# Editing a nanobody against ApaG

The target is ApaG, a bacterial protein.

Target sequence: MSAENKILIEVFPRYIADQSMPSAHKYAFAYTIKITNAGATAAKLISRHWLITDANGKVEDVRGEGVIGKTPYLKPGEEFTYTSGALIETAVGVMQGEYTMLSDSGENFDVPIPRFTLSIPRTLH

Starting nanobody sequence: QLQLVESGGGLVQAGGSMRLSCAASRNTFFLMSGWHRQAPGKQRELVAKIELGEIDYADSVKGRFTISRDNTKNTVYLQMNSLKVEDTAVYYCAAEDMTQEKDYWGQGTQVTVSS

Structure prediction before any mutation:
Amino acid sequence: MSAENKILIEVFPRYIADQSMPSAHKYAFAYTIKITNAGATAAKLISRHWLITDANGKVEDVRGEGVIGKTPYLKPGEEFTYTSGALIETAVGVMQGEYTMLSDSGENFDVPIPRFTLSIPRTLH
Amino acid sequence: QLQLVESGGGLVQAGGSMRLSCAASRNTFFLMSGWHRQAPGKQRELVAKIELGEIDYADSVKGRFTISRDNTKNTVYLQMNSLKVEDTAVYYCAAEDMTQEKDYWGQGTQVTVSS
């Protein structure tokens, strides 16, 4: 990413026990993502791409416009935070992906989302 | 299409109990599930919600109402105890899925508390 197009991503995953059913191999996770425009140029989030891998090696490929039905526009220094979820068949999994952004300069650029683990808390084992 | 269907309403004497059910037509992940109510001539108000595993109640129902979820039935319940005449309202279940593009609402169920 150029100095003008700098997007910071922080991810905070957690297990959602009340919507999980381990006996049926259903494990629900929420993830809160904080997106900060640390660059010099405003940019709009236009699409997302996720790869979700469970402990059996099953991969789900998810693509879509925006996030949570929105295409946030971030001026320099602005933040956008959202929460979404995933269901996987195992107690542990991994998410990774990218956002595609459109800068006010007219440039599309991809922002990698740091790989993160979905895991049940060990106190629930 | 995802649908929410309420059941369990009806007539009950003050001091009584009643359980409302809200069944979802598919098993899906909801970021929020909850109950609202609307009494005649009043604005719709939140009664109880489960949001990301955290439960919240309106002050007027704390200690009397309990919200819970049964994932095997894709159903959210509202257990209403110590009912009062002012609890008379149409009760609506609501949910917000992980896309958050819109809320889902049931058609409502009437609860009438007689003195």

The site spans target strands carrying Arg14, Ala28 to Ala30 and Tyr82 to Leu87, and loops carrying Ile16, Asp18 to Met21, Lys26, Ile68 and Gly69. Numbering runs sequentially along each chain, not by an antibody scheme. All edits fall in the binder's three binding loops, CDR1 to CDR3. Nothing here is measured in a lab: structures and outcomes alike are computed.

1. The starting design has no reliably modelled placement on ApaG, so its contacts are unknown. Do lysine in place of Phe29 (CDR1), glutamine in place of Leu52 (CDR2) and valine in place of Thr99 (CDR3) loosen its hold? Result: Yes, the predicted hold is reduced. The candidate's placement is also uncertain, so the start remains the running best.

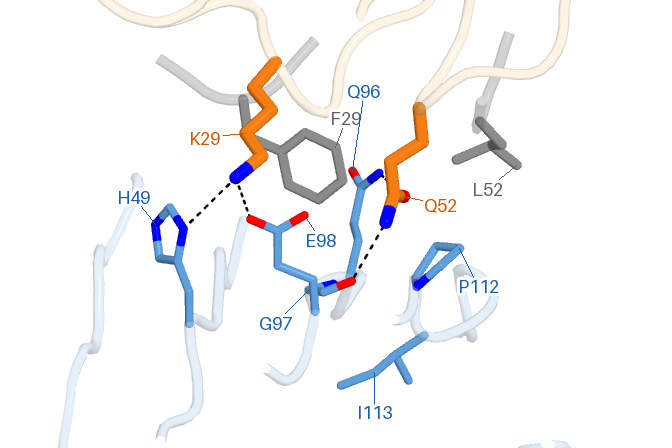
Lysine in place of Phe29 and glutamine in place of Leu52 by target His49 and Glu98, the old binder overlaid on the new pose, with old side chains gray, new ones orange and target residues blue. The close-ups each come from a single predicted structure, whose polar contacts are dashed; some don't hold up in repeat predictions, and the text doesn't count them.

2. Do threonine in place of Phe29 and, in CDR3, serine in place of Met98 and tryptophan in place of Gln100 improve binding, or are they a liability? Result: They are a predicted liability, with no dependable contacts to explain why.

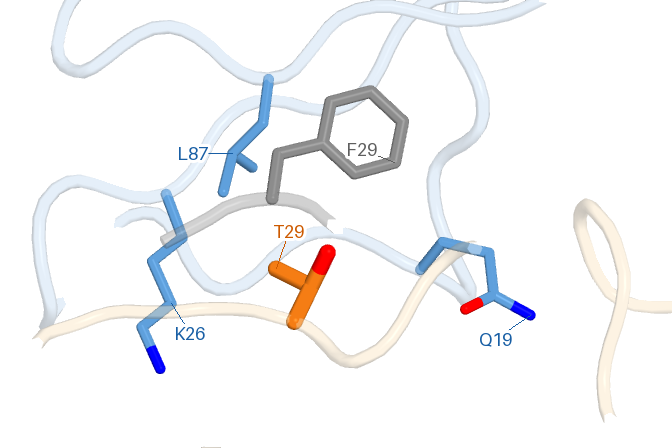
Threonine in place of Phe29, overlaid, with target Gln19, Lys26 and Leu87.

3. Do tyrosine in place of Phe29 and arginine in place of Glu101, a charge reversal in CDR3, compromise binding relative to the running best? Result: Yes, they compromise predicted binding, and the pose stays unresolved.

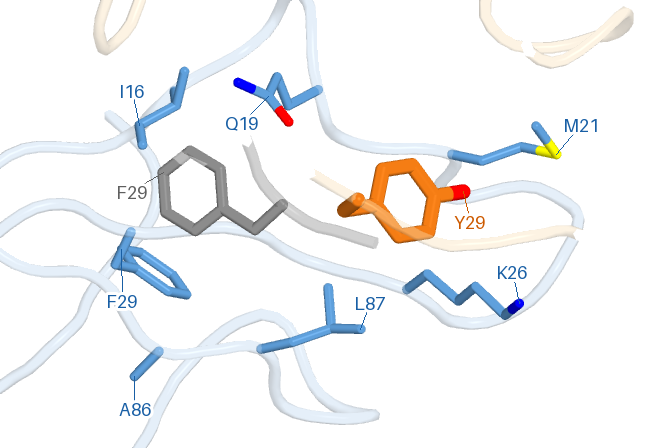
Tyrosine in place of Phe29, with target Ile16, Gln19 and Leu87.

4. Do aspartate in place of Asn27 (CDR1), tyrosine in place of Phe29 and aspartate in place of Glu101 reduce binding? Result: Yes, they reduce computed binding. Without a trustworthy pose, the cause is unclear.

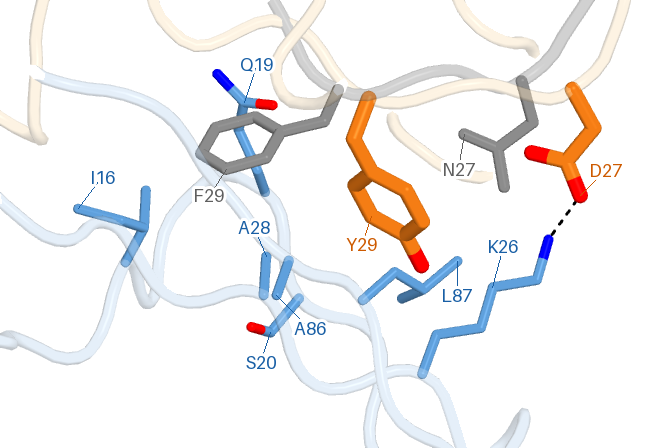
Tyrosine in place of Phe29 and aspartate in place of Asn27, with target Gln19 and Lys26.

5. Is there any binding benefit from phenylalanine in place of Asn27, histidine in place of Phe29 and phenylalanine in place of Gly53 (CDR2)? Result: None; they are a predicted liability. The added rings bring no settled interface.

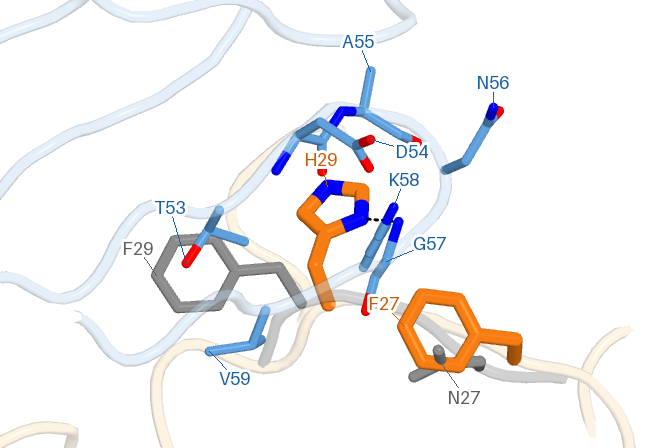
Histidine in place of Phe29 and phenylalanine in place of Asn27, overlaid, with target Thr53 to Val59.

6. Is binding worse or better with methionine in place of Ile50 (CDR2), histidine in place of Leu52 and leucine in place of Thr99? Result: Worse, as modelled, and the placement is again too doubtful to interpret.

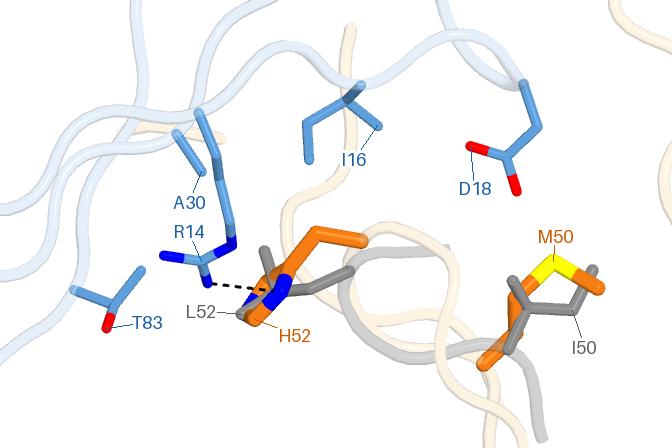
Histidine in place of Leu52 and methionine in place of Ile50, with target Arg14 and Thr83.

7. Do tryptophan in place of Phe29 and alanine in place of Gly53, both adding bulk, weaken the binder's hold? Result: Yes, the expected hold is reduced, with no credible pose to show why.

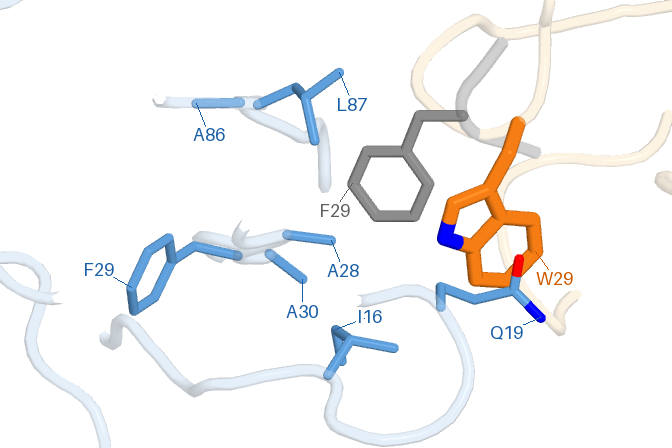
Tryptophan in place of Phe29, with target Ile16, Gln19 and Ala86.

8. Do leucine in place of Phe29, leucine in place of Phe30 (CDR1) and threonine in place of Ile55 (CDR2) improve binding, or are they a liability? Result: They improve predicted binding, and all three carry forward. A defined pose appears: Leu29 nestles against target Gln19, Gly85 and Ala86, while Leu30's backbone hydrogen-bonds to that glutamine. Thr55 makes no consistent contact. The leucines may fit where rigid rings do not, though no edit is tested alone.

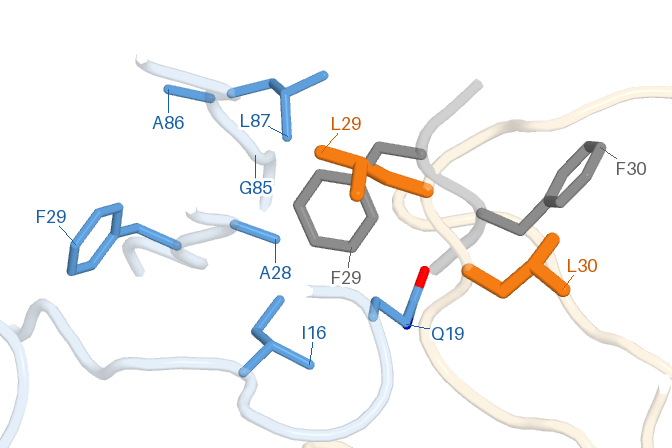
Leucines in place of Phe29 and Phe30, with target Gln19, Gly85 and Ala86.

9. Binder Met98 now rests against target Ser84, and Glu101 grazes target Ile68 and Gly69. Do tyrosines in place of Met98 and Glu101 compromise binding relative to the running best? Result: Yes, they compromise modelled binding, and the pose becomes uncertain. A ring may fit poorly where flexible methionine lay, but either edit could be responsible.

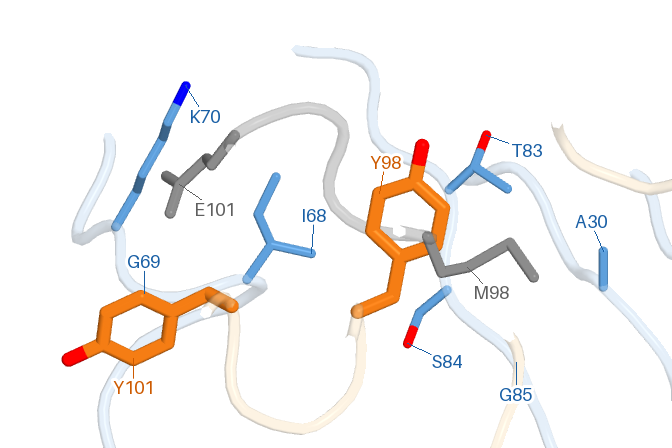
Tyrosines in place of Met98 and Glu101, with target Ile68, Gly69 and Ser84.

10. Binder Thr99 leans on target Ile68, while Glu101 only brushes that loop. Do tyrosine in place of Thr99 and threonine in place of Glu101 reduce binding? Result: No, they greatly increase predicted binding, and both are kept. Tyr99 lies against target Gly85. Thr101 forms a backbone-to-backbone hydrogen bond with target Ile68 and contacts target Lys70. Elsewhere, binder Leu31 meets target Thr83, and Met98 adds contact with target Gly85 and a backbone hydrogen bond to target Ser84. The pair probably seats CDR3 more closely along this strand.

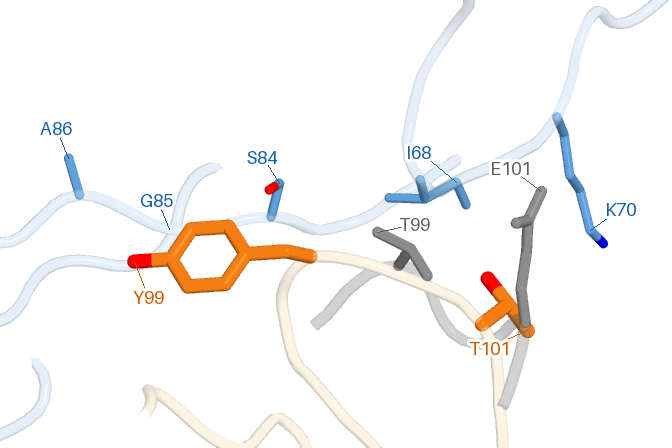
Tyrosine in place of Thr99 and threonine in place of Glu101, overlaid, with target Ile68, Lys70 and Gly85.

11. Binder Gln100 skims target Ile68, and Thr101 engages target Ile68 and Lys70. Is there any benefit from threonine in place of Gln100 and tyrosine in place of Thr101? Result: Yes, a predicted benefit, making this the running best. Tyr101 presses against target Ile68 and Thr83 and hydrogen-bonds to the latter's backbone, while Thr100 stays peripheral. Binder Met98 gains packing with target Ile16, and Leu52 loses packing with target Arg14. Tyrosine's ring and hydroxyl plausibly bridge loop and strand, although candidate 9 suggests that any benefit depends on its neighbours.

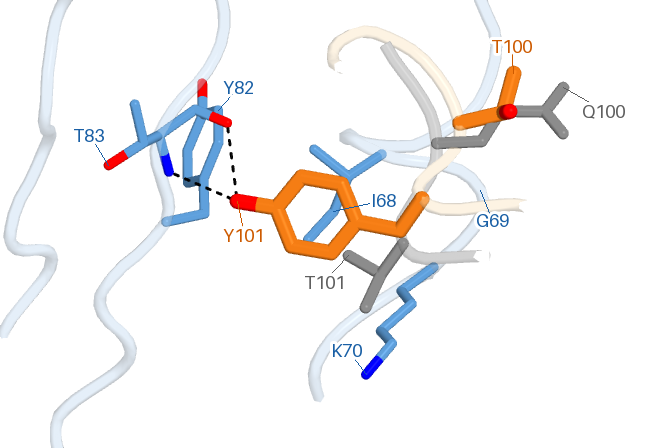
Tyrosine in place of Thr101 and threonine in place of Gln100, with target Ile68 and Thr83.

12. Binder Leu29 sits against target Gln19, Gly85 and Ala86, and Thr100 grazes target Ile68 and Gly69. Is binding worse or better with phenylalanine in place of Leu29 and serine in place of Thr100? Result: Worse, as predicted. The ring reaches further, to target residues including Ile16, Ala28 and Leu87, and Ser100 just brushes target Ile68. Binder Asn27 gains a hydrogen bond to target Lys26, while Met98 trades target Ile16 for Thr83. The ring may displace its neighbours, so broader contact need not mean better fit.

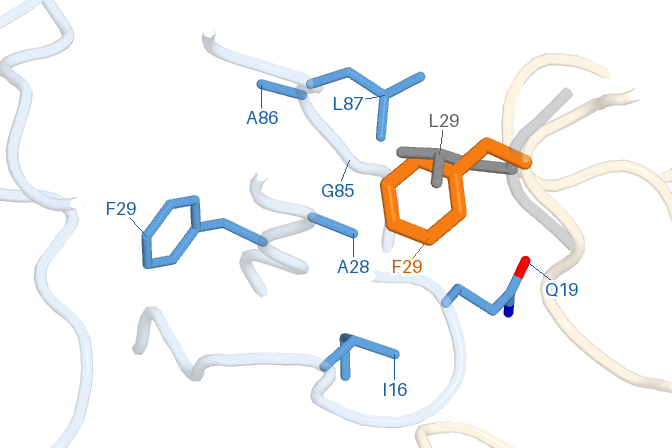
Phenylalanine in place of Leu29, with target Ile16, Ala28 and Leu87.

13. Binder Leu30 and Leu52 hydrogen-bond through their backbones to target Gln19 and Arg14 respectively, and Leu52 also contacts target Thr83. Do valine in place of Leu30 and glutamine in place of Leu52 loosen the hold? Result: Yes, the computed hold is reduced. Val30 keeps the backbone bond. Gln52 hydrogen-bonds to target Arg14, but the Thr83 packing disappears, as does binder Glu54's salt bridge to that arginine. The new bond probably cannot repay these losses.

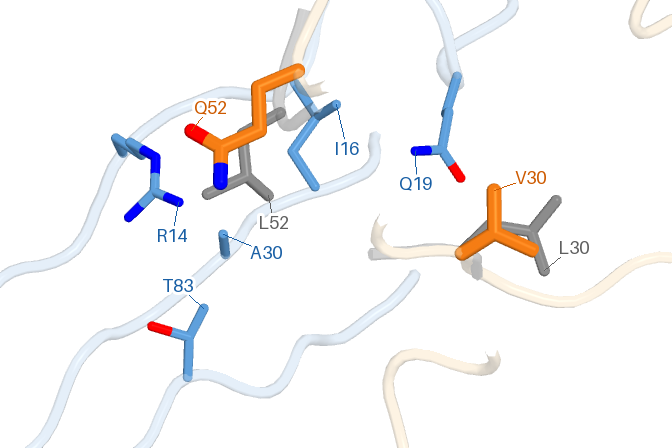
Glutamine in place of Leu52 and valine in place of Leu30, with target Arg14, Gln19 and Thr83.

14. Binder Asn27 scarcely reaches target Lys26, and Leu30 bonds to target Gln19. Do aspartates in place of Asn27 and Leu30 improve binding, or are they a liability? Result: They are a large predicted liability. The binder shifts, Asp27 has no lasting contact, and Asp30 only grazes target Gln19 and Leu87. Binder Leu29 leaves target Gly85 and Ala86, and framework Arg69 loses its salt bridge to target Asp18. Charged groups are costly to pull from water, which may unseat CDR1.

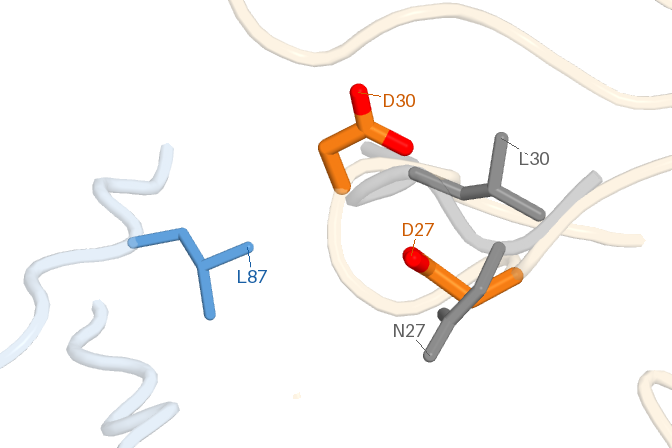
Aspartates in place of Leu30 and Asn27, overlaid, with target Leu87.

15. In the running best, Leu30 bonds to target Gln19, and Leu52 meets target Arg14 and Thr83. Is there any benefit from serine in place of Leu30 and glutamate in place of Leu52? Result: None; predicted binding is far worse. Ser30 retains the backbone bond. Glu52 forms a salt bridge with target Arg14, but binder Glu54 loses its own, and position 52's packing against target Thr83 goes. The acids likely compete for the arginine, though losing leucine at 30 may also matter.

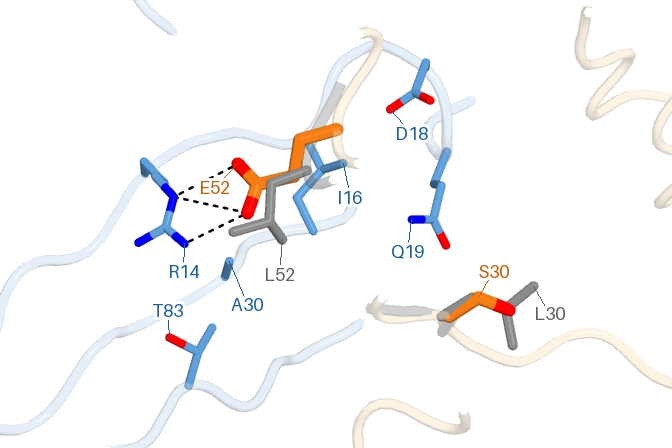
Glutamate in place of Leu52 and serine in place of Leu30, with target Arg14, Gln19 and Thr83.

16. Binder Thr28 (CDR1) lightly touches target Gln19. Tyr99 and Thr100 skim target Ile68 and Gly69, with Tyr99 also brushing target Ser84 to Leu87. Do tyrosine in place of Thr28 and serines in place of Tyr99 and Thr100 reduce binding? Result: Yes, they reduce modelled binding. Tyr28 and Ser100 remain marginal, while Ser99 gains a backbone-to-backbone hydrogen bond with target Ile68. The contacts do not clearly explain the decline; Tyr99's loose covering of the strand may matter.

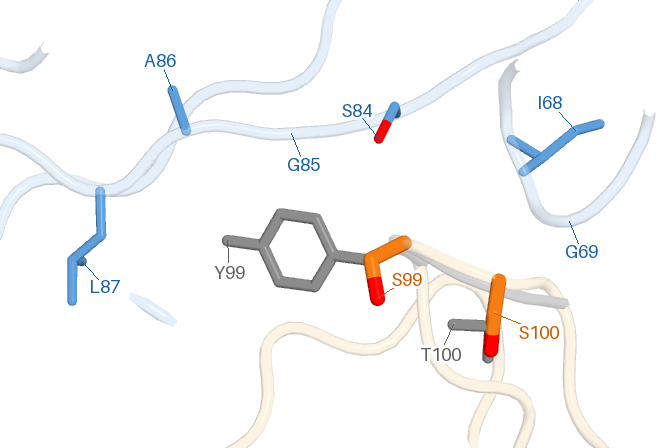
Serines in place of Tyr99 and Thr100, with target Ile68 and Ser84 to Leu87.

17. Binder Leu29 contacts target Gln19, Gly85 and Ala86, and Gly53 grazes target Ile16 and Asp18. Met98 lies across target Ile16, Ser84 and Gly85. Is there any benefit from methionine in place of Leu29, alanine in place of Gly53 and asparagine in place of Met98? Result: None; they are a severe predicted liability, and the binder can no longer be placed reliably. Altering two hydrophobic anchors together is a plausible cause, though crowding at 53 could contribute.

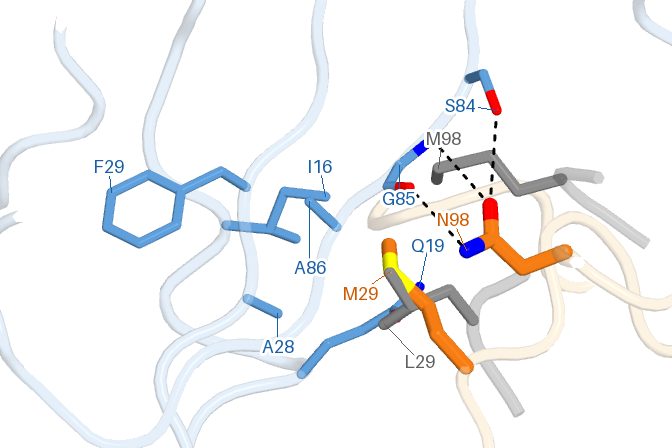
Methionine in place of Leu29 and asparagine in place of Met98, with target Ile16, Gln19 and Gly85.

The overall best is candidate 11, carrying Leu29, Leu30, Thr55, Tyr99, Thr100 and Tyr101. Its interface is confidently modelled, and its predicted binding is far better than the start's.

Final sequence: QLQLVESGGGLVQAGGSMRLSCAASRNTLLLMSGWHRQAPGKQRELVAKIELGETDYADSVKGRFTISRDNTKNTVYLQMNSLKVEDTAVYYCAAEDMYTYKDYWGQGTQVTVSS

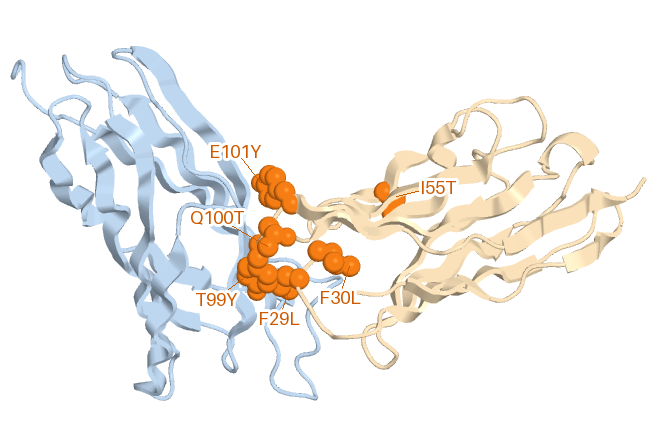
The whole final complex, target pale blue and binder pale orange, with side chains that differ from the start as orange spheres.

Against ApaG, the predictions favor hydrophobic side chains along the target strand from Thr83 to Ala86: leucines at binder positions 29, 31 and 52, flexible methionine at 98, and tyrosine at 101, which also offers a hydrogen bond. Tyrosine at 99 appears useful despite its light contact.

Polar contacts complete the modelled interface. Binder Glu54 and Arg69 pair with target Arg14 and Asp18, and Leu30's backbone bonds to target Gln19. In the binder's framework, Asn71 bonds to the backbone of target Asp18 and Ser20, and Thr72 rests against target Met21.

Because the edits come in groups, single-position lessons remain inferences. With that caution, the predictions favor avoiding aromatic rings at binder position 29, acids at 27 and 30, polar replacements for Leu52 that disturb Glu54's salt bridge, and the loss of Met98.